Researcher: The target is a DUF3892 domain-containing protein, possibly just one domain of it: MSVSKITHIRLSGESSELTDKITHVKLSDDTVETVAQVVLYIDKENKYYYVDASGARIEVESVHPTGKLPYIRTKLNATTKDNLLNLPTF

The starting design is a 63-residue minibinder: GETPREKDMREIIEAYARMIKRGELSDENIKEVIEILREAFENGNISTRVYLDLMEILAKAMQ

Where do they meet?

Modeller: Every structure and binding outcome here is a computed prediction, with no assay behind it. The target site spans helical residues A36, Q37, L40, Y41 and K44, nearby strand residues, and a loop from G67 to P70. On binder helix 1, D8 hydrogen-bonds to target Y41, E11 forms a salt bridge with target K44, I12 rests on the target helix and Y16 meets the loop. Binder L25, E32 and V33 gather around target L69.

Researcher: What does P4→R/N29→A/I36→F do?

Modeller: The modelled interface improves, and this variant becomes the incumbent, the design that further mutations build on. In helix 2, A29 settles against target L69, which asparagine only grazed, and F36 reaches target T34 and A36, where isoleucine had no lasting contact. R4, in helix 1, brushes target Y41. Binder S26 gains hydrogen bonds to target G67, while binder Y16, E32 and E39 lose contacts. No single mutation can take the credit.

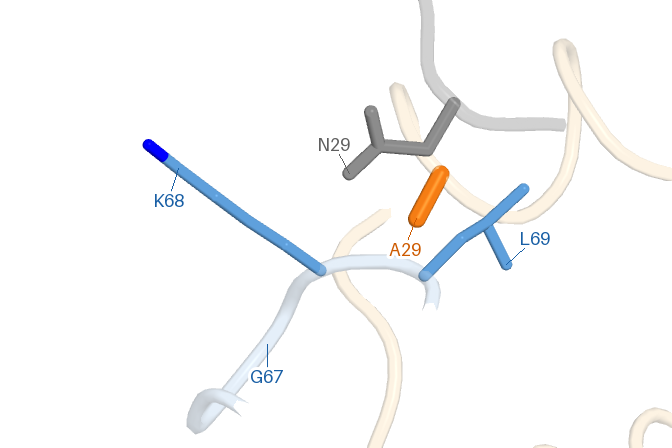
N29→A beside target G67, K68 and L69, with the old side chain gray, the new one orange and target residues blue. Only one of the repeated predictions is pictured each time, with dashes for its possible hydrogen bonds; only those that persist from model to model count as bonds in the text.

Researcher: And I12→H, in helix 1?

Modeller: It is predicted to impair binding severely. Isoleucine lies against target A36, Q37 and L40, whereas with histidine the binder cannot be placed reliably. This largely nonpolar patch probably suits a polar ring poorly.

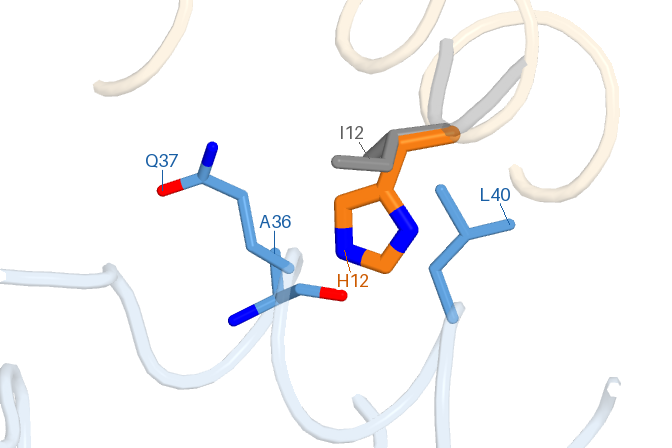
I12→H laid onto the earlier pose, with target A36, Q37 and L40.

Researcher: What about reversing a charge with D8→K?

Modeller: The predicted effect is strongly negative. Aspartate sits against target L40 and Y41 and hydrogen-bonds to the latter; lysine contacts target Q37 instead. Packing shifts elsewhere too, with binder I12 losing target L40. A short hydrogen-bond acceptor seems to fit here.

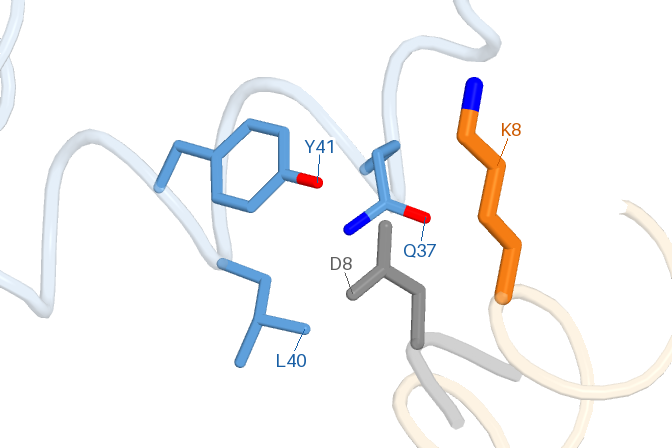
D8→K with target Q37, L40 and Y41.

Researcher: How does R4→M/D8→Y/Y16→W fare, all in helix 1?

Modeller: The modelled interface deteriorates sharply. In the incumbent, R4 and D8 face target Y41 and Y16 meets target L69, but the variant has no dependable pose. Losing the aspartate is a plausible cause, though these mutations cannot be separated here.

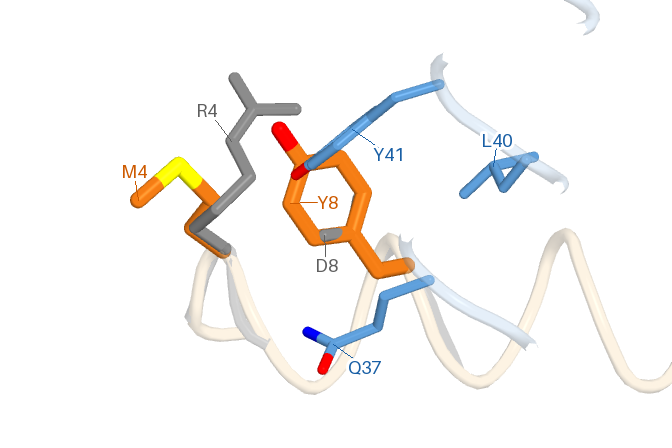
D8→Y and R4→M laid onto the earlier pose, with target Q37, L40 and Y41.

Researcher: What happens with Y16→E?

Modeller: It is far less likely to bind, by the model. The tyrosine ring leans on target L69, and with glutamate no convincing arrangement emerges. A charged group is presumably a poor partner for that leucine.

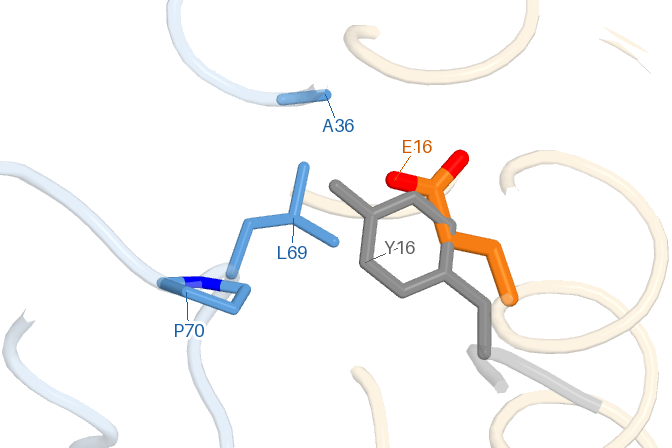
Y16→E with target A36, L69 and P70.

Researcher: And F36→W, in helix 2?

Modeller: The predicted effect is large and negative. Phenylalanine covers target T34 and A36, while tryptophan keeps only the alanine. The larger ring may not fit against the strand.

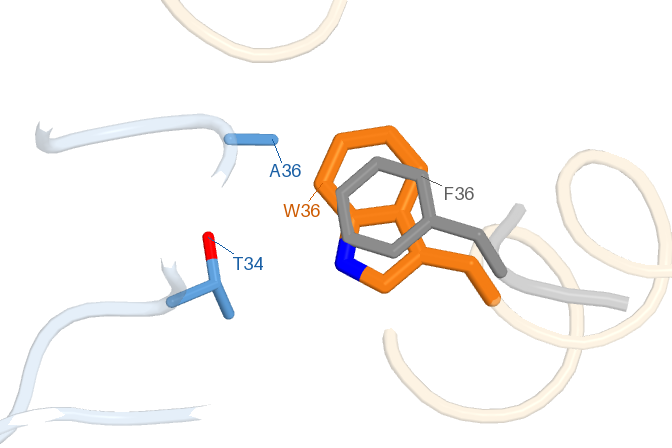
F36→W with target T34 and A36.

Researcher: What of D8→M/L25→Y/V33→Y, across helix 1, the following loop and helix 2?

Modeller: Together they are predicted to impair binding greatly. They remove D8's hydrogen bond to target Y41 and put bulky rings where aliphatic side chains met target L69. The binder's placement becomes uncertain, and any of the three could be responsible.

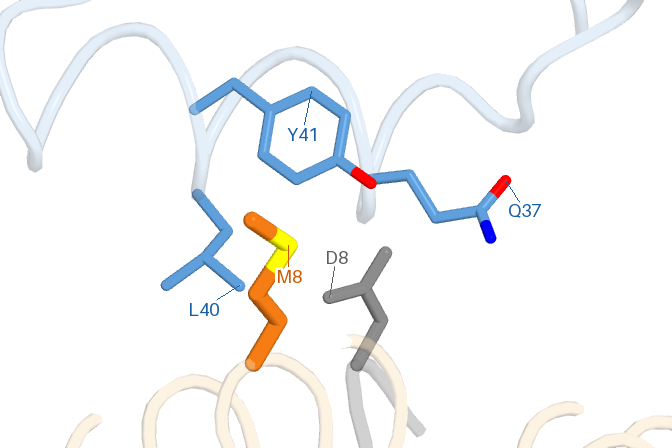
D8→M with target Q37, L40 and Y41.

Researcher: How about F36→L?

Modeller: Predicted binding is about the same, so F36 stays. Leucine keeps target T34 but not target A36, while binder Y16 regains target P70 and binder E39 its hydrogen bond to target H24. An aromatic ring appears optional here.

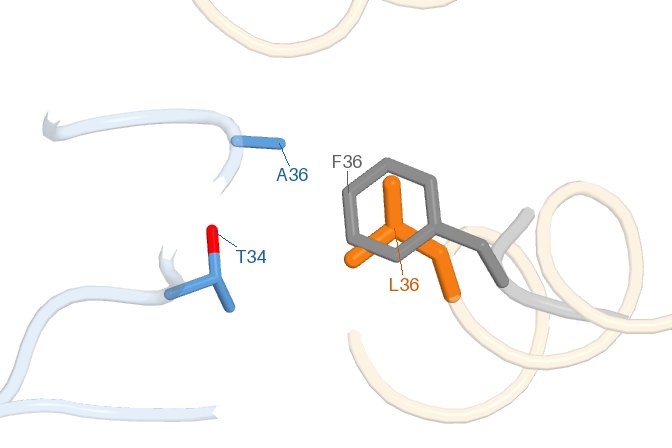
F36→L with target T34 and A36.

Researcher: What comes of D8→Y/E11→N/A29→M?

Modeller: By the model, this variant is much less likely to bind. It gives up the carboxylates that engage target Y41 and K44 and lengthens the small side chain against target L69. With no trustworthy pose, the cause remains unassigned.

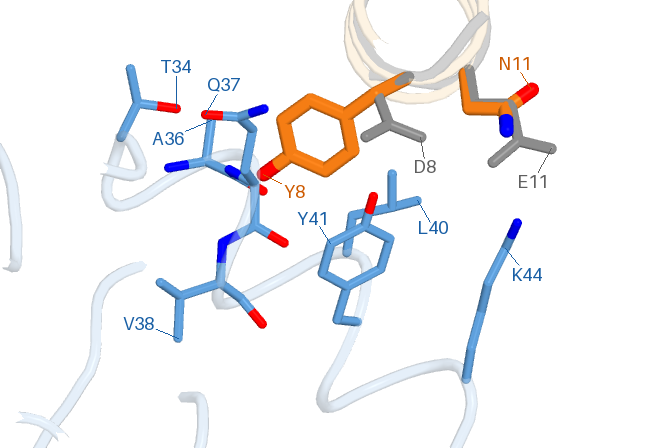
D8→Y and E11→N laid onto the earlier pose, with target residues including L40, Y41 and K44.

Researcher: And E32→Y, in helix 2?

Modeller: The modelled interface deteriorates. Tyrosine presses against target L69, which glutamate only skimmed, but binder E24 and S26 lose their hydrogen bonds to the backbone of target G67. The added packing may come at the cost of aligning the two loops.

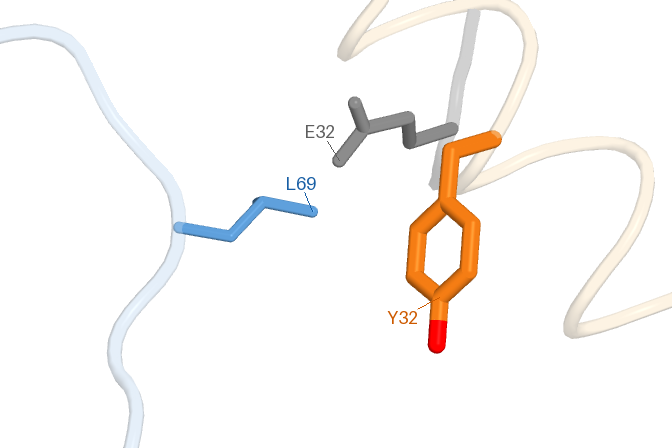
E32→Y with target L69.

Researcher: What about E32→Q/N45→D/E56→D?

Modeller: The predicted effect is neutral, and the incumbent stands. Glutamine grazes target L69 as glutamate did. Binder positions 45, in a loop, and 56, in helix 3, have no persistent target contact before or after.

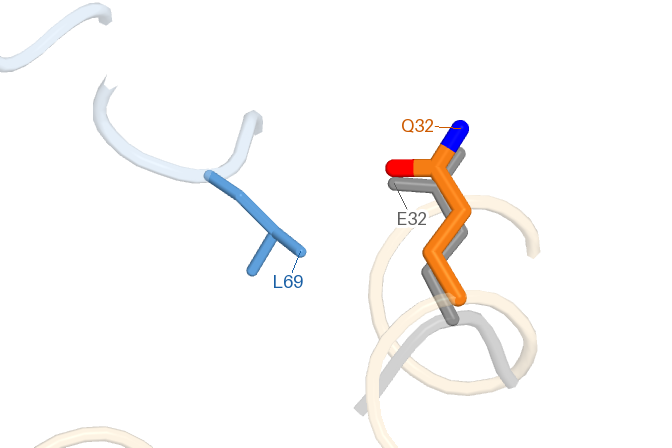
E32→Q with target L69.

Researcher: What does Y16→W do by itself?

Modeller: It is predicted to improve binding and is carried forward. Where tyrosine met target L69, tryptophan spans target A36, L69 and P70, so its broader ring plausibly bridges helix and loop. The earlier variant containing W16 therefore probably suffered from its other mutations.

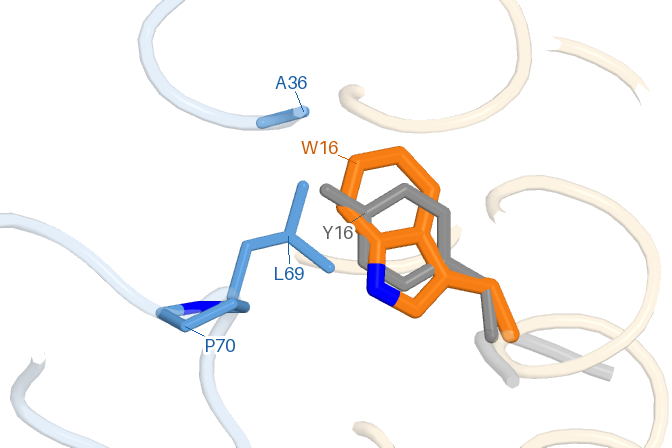
Y16→W with target A36, L69 and P70.

Researcher: And R5→K, in helix 1?

Modeller: The modelled interface holds level, and R5 remains. Either positively charged side chain makes only glancing contact with target Q37.

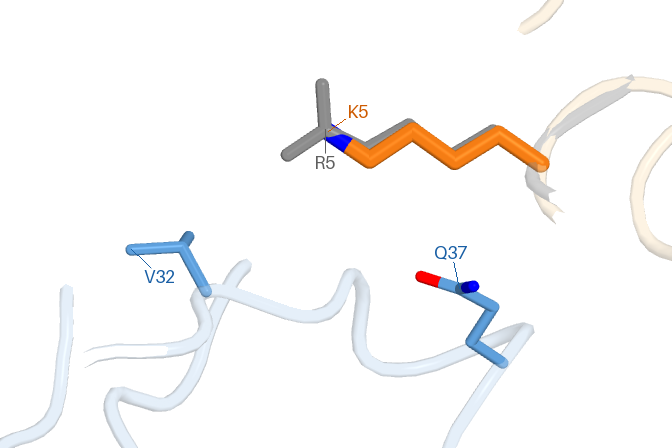
R5→K with target V32 and Q37.

Researcher: Next to it, R4→V?

Modeller: The variant is about as likely to bind, by the model, and is not kept. Valine brushes target Y41 much as arginine does, suggesting that this position contributes little.

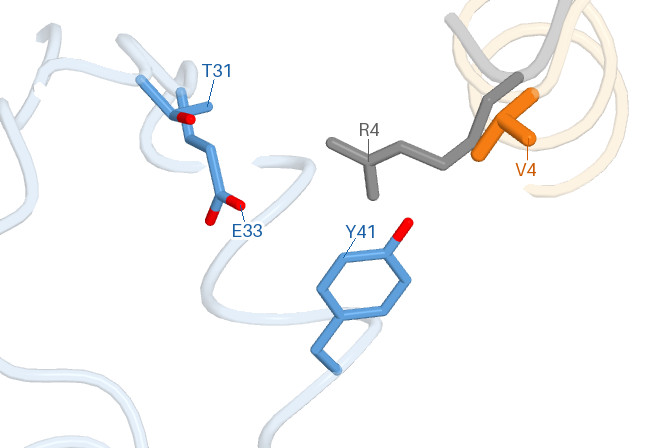
R4→V with target T31, E33 and Y41.

Researcher: How does M9→Y fare, also in helix 1?

Modeller: The predicted effect is positive, making this the incumbent. Methionine had no stable contact, whereas tyrosine lies against target T34 and Q37, perhaps filling space between strand and helix. Binder A29 also gains packing with target K68, and binder E32 with target L69.

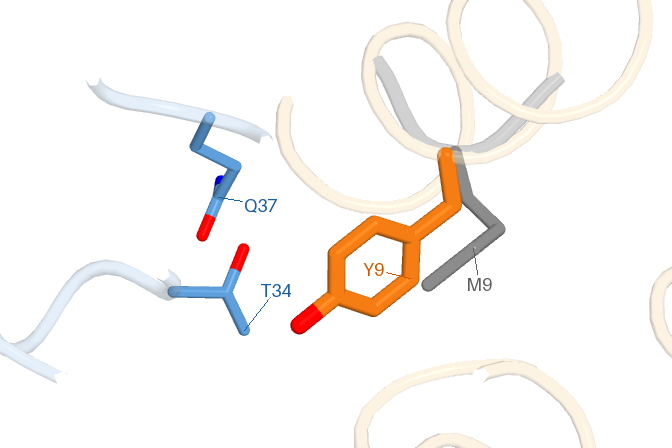
M9→Y with target T34 and Q37.

Researcher: What about E32→Q alone, on this background?

Modeller: Predicted binding is essentially unchanged, so E32 stays. Both side chains rest on target L69, which suggests that the contact does not need the charge.

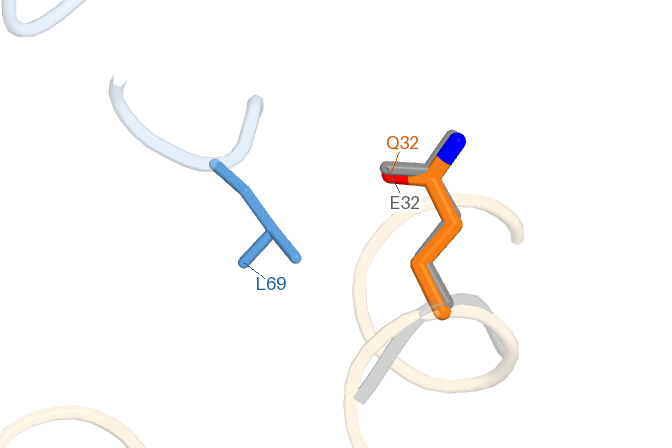
E32→Q beside target L69.

Researcher: And S26→Q, in the binder loop?

Modeller: The predicted effect is negligible, and serine is retained. Glutamine trades serine's side-chain hydrogen bond to target G67 for packing on that residue. The bond between the backbones survives, which may explain the tolerance.

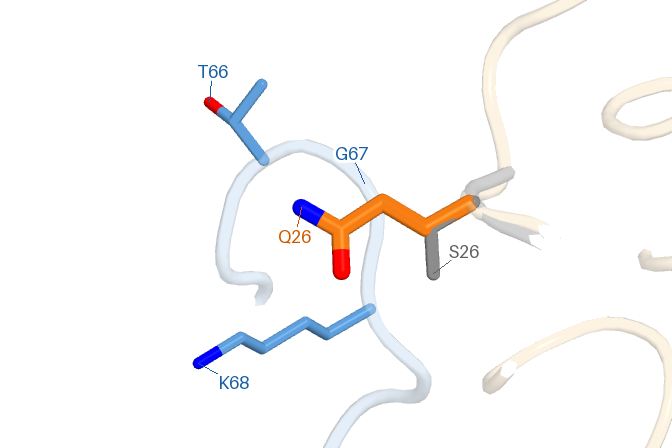
S26→Q with target T66, G67 and K68.

Researcher: What happens with R5→K/E32→Q/T48→S?

Modeller: The modelled interface neither improves nor deteriorates appreciably, so none is adopted. R5 in this incumbent hydrogen-bonds to the backbone of target V32, which lysine merely grazes, and binder Y9 loses target Q37. Q32 still meets target L69, and position 48, in helix 3, stays out of steady contact. The contacts do not explain why those losses cost so little.

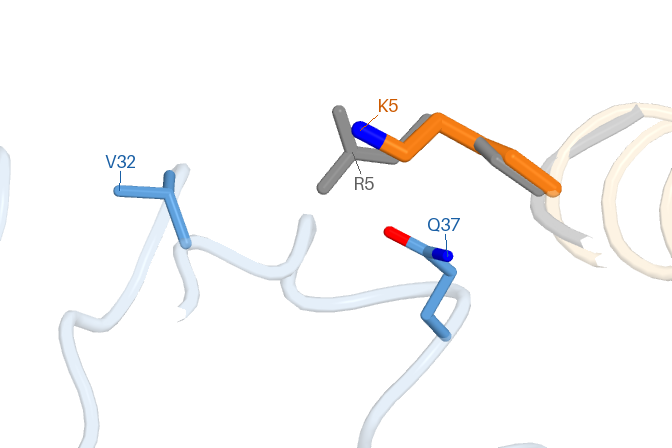
R5→K with target V32 and Q37.

Researcher: And V33→M, in helix 2?

Modeller: That is predicted to impair binding. Methionine keeps valine's contact with target L69, and binder E24 gains a backbone hydrogen bond to target G67. However, binder Y9, W16 and E32 lose their packing on target T34, P70 and L69, respectively. The longer side chain may nudge the binder out of position.

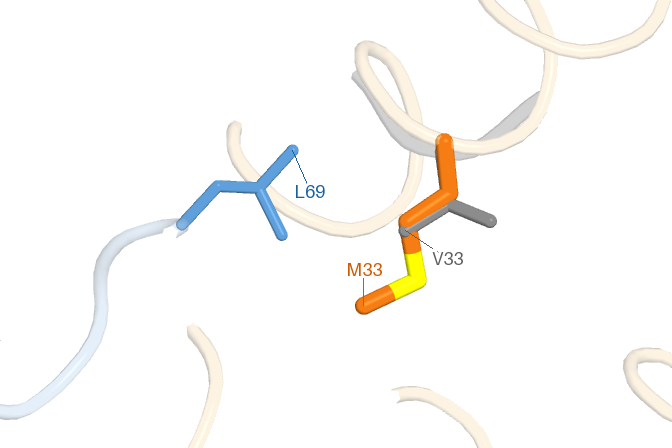
V33→M with target L69.

Researcher: Which design is best overall?

Modeller: The incumbent carrying P4→R/M9→Y/Y16→W/N29→A/I36→F. By the model, it is far more likely to bind than the start, and its interface is confidently predicted. Its sequence is: GETRREKDYREIIEAWARMIKRGELSDEAIKEVIEFLREAFENGNISTRVYLDLMEILAKAMQ

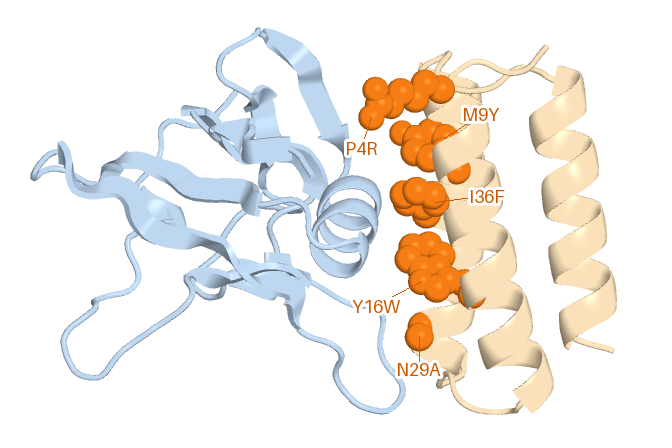
The final complex, with the target pale blue, the binder pale orange and side chains that differ from the start as orange spheres.

Researcher: What does this target want from a binder?

Modeller: Along the target helix, the predictions favor a short acceptor, binder D8, for target Q37 and Y41, and a nonpolar I12 against target A36 and L40. Binder E11 pairs with target K44, though no variant isolates its role. They also favor large rings that bridge parts of the site: binder Y9 across target T34 and Q37, and binder W16 across target A36, L69 and P70. Binder position 36 accepts phenylalanine or leucine against target T34.

At the target loop, the favored design surrounds L69 with binder L25, A29, V33 and glutamate or glutamine at 32, while the backbone of binder position 26 hydrogen-bonds to target G67. Binder positions 4 and 5 look more permissive. In the binder, the predictions argue against lysine at 8, histidine at 12, glutamate at 16, and extra bulk in helix 2, namely tyrosine at 32, methionine at 33 or tryptophan at 36.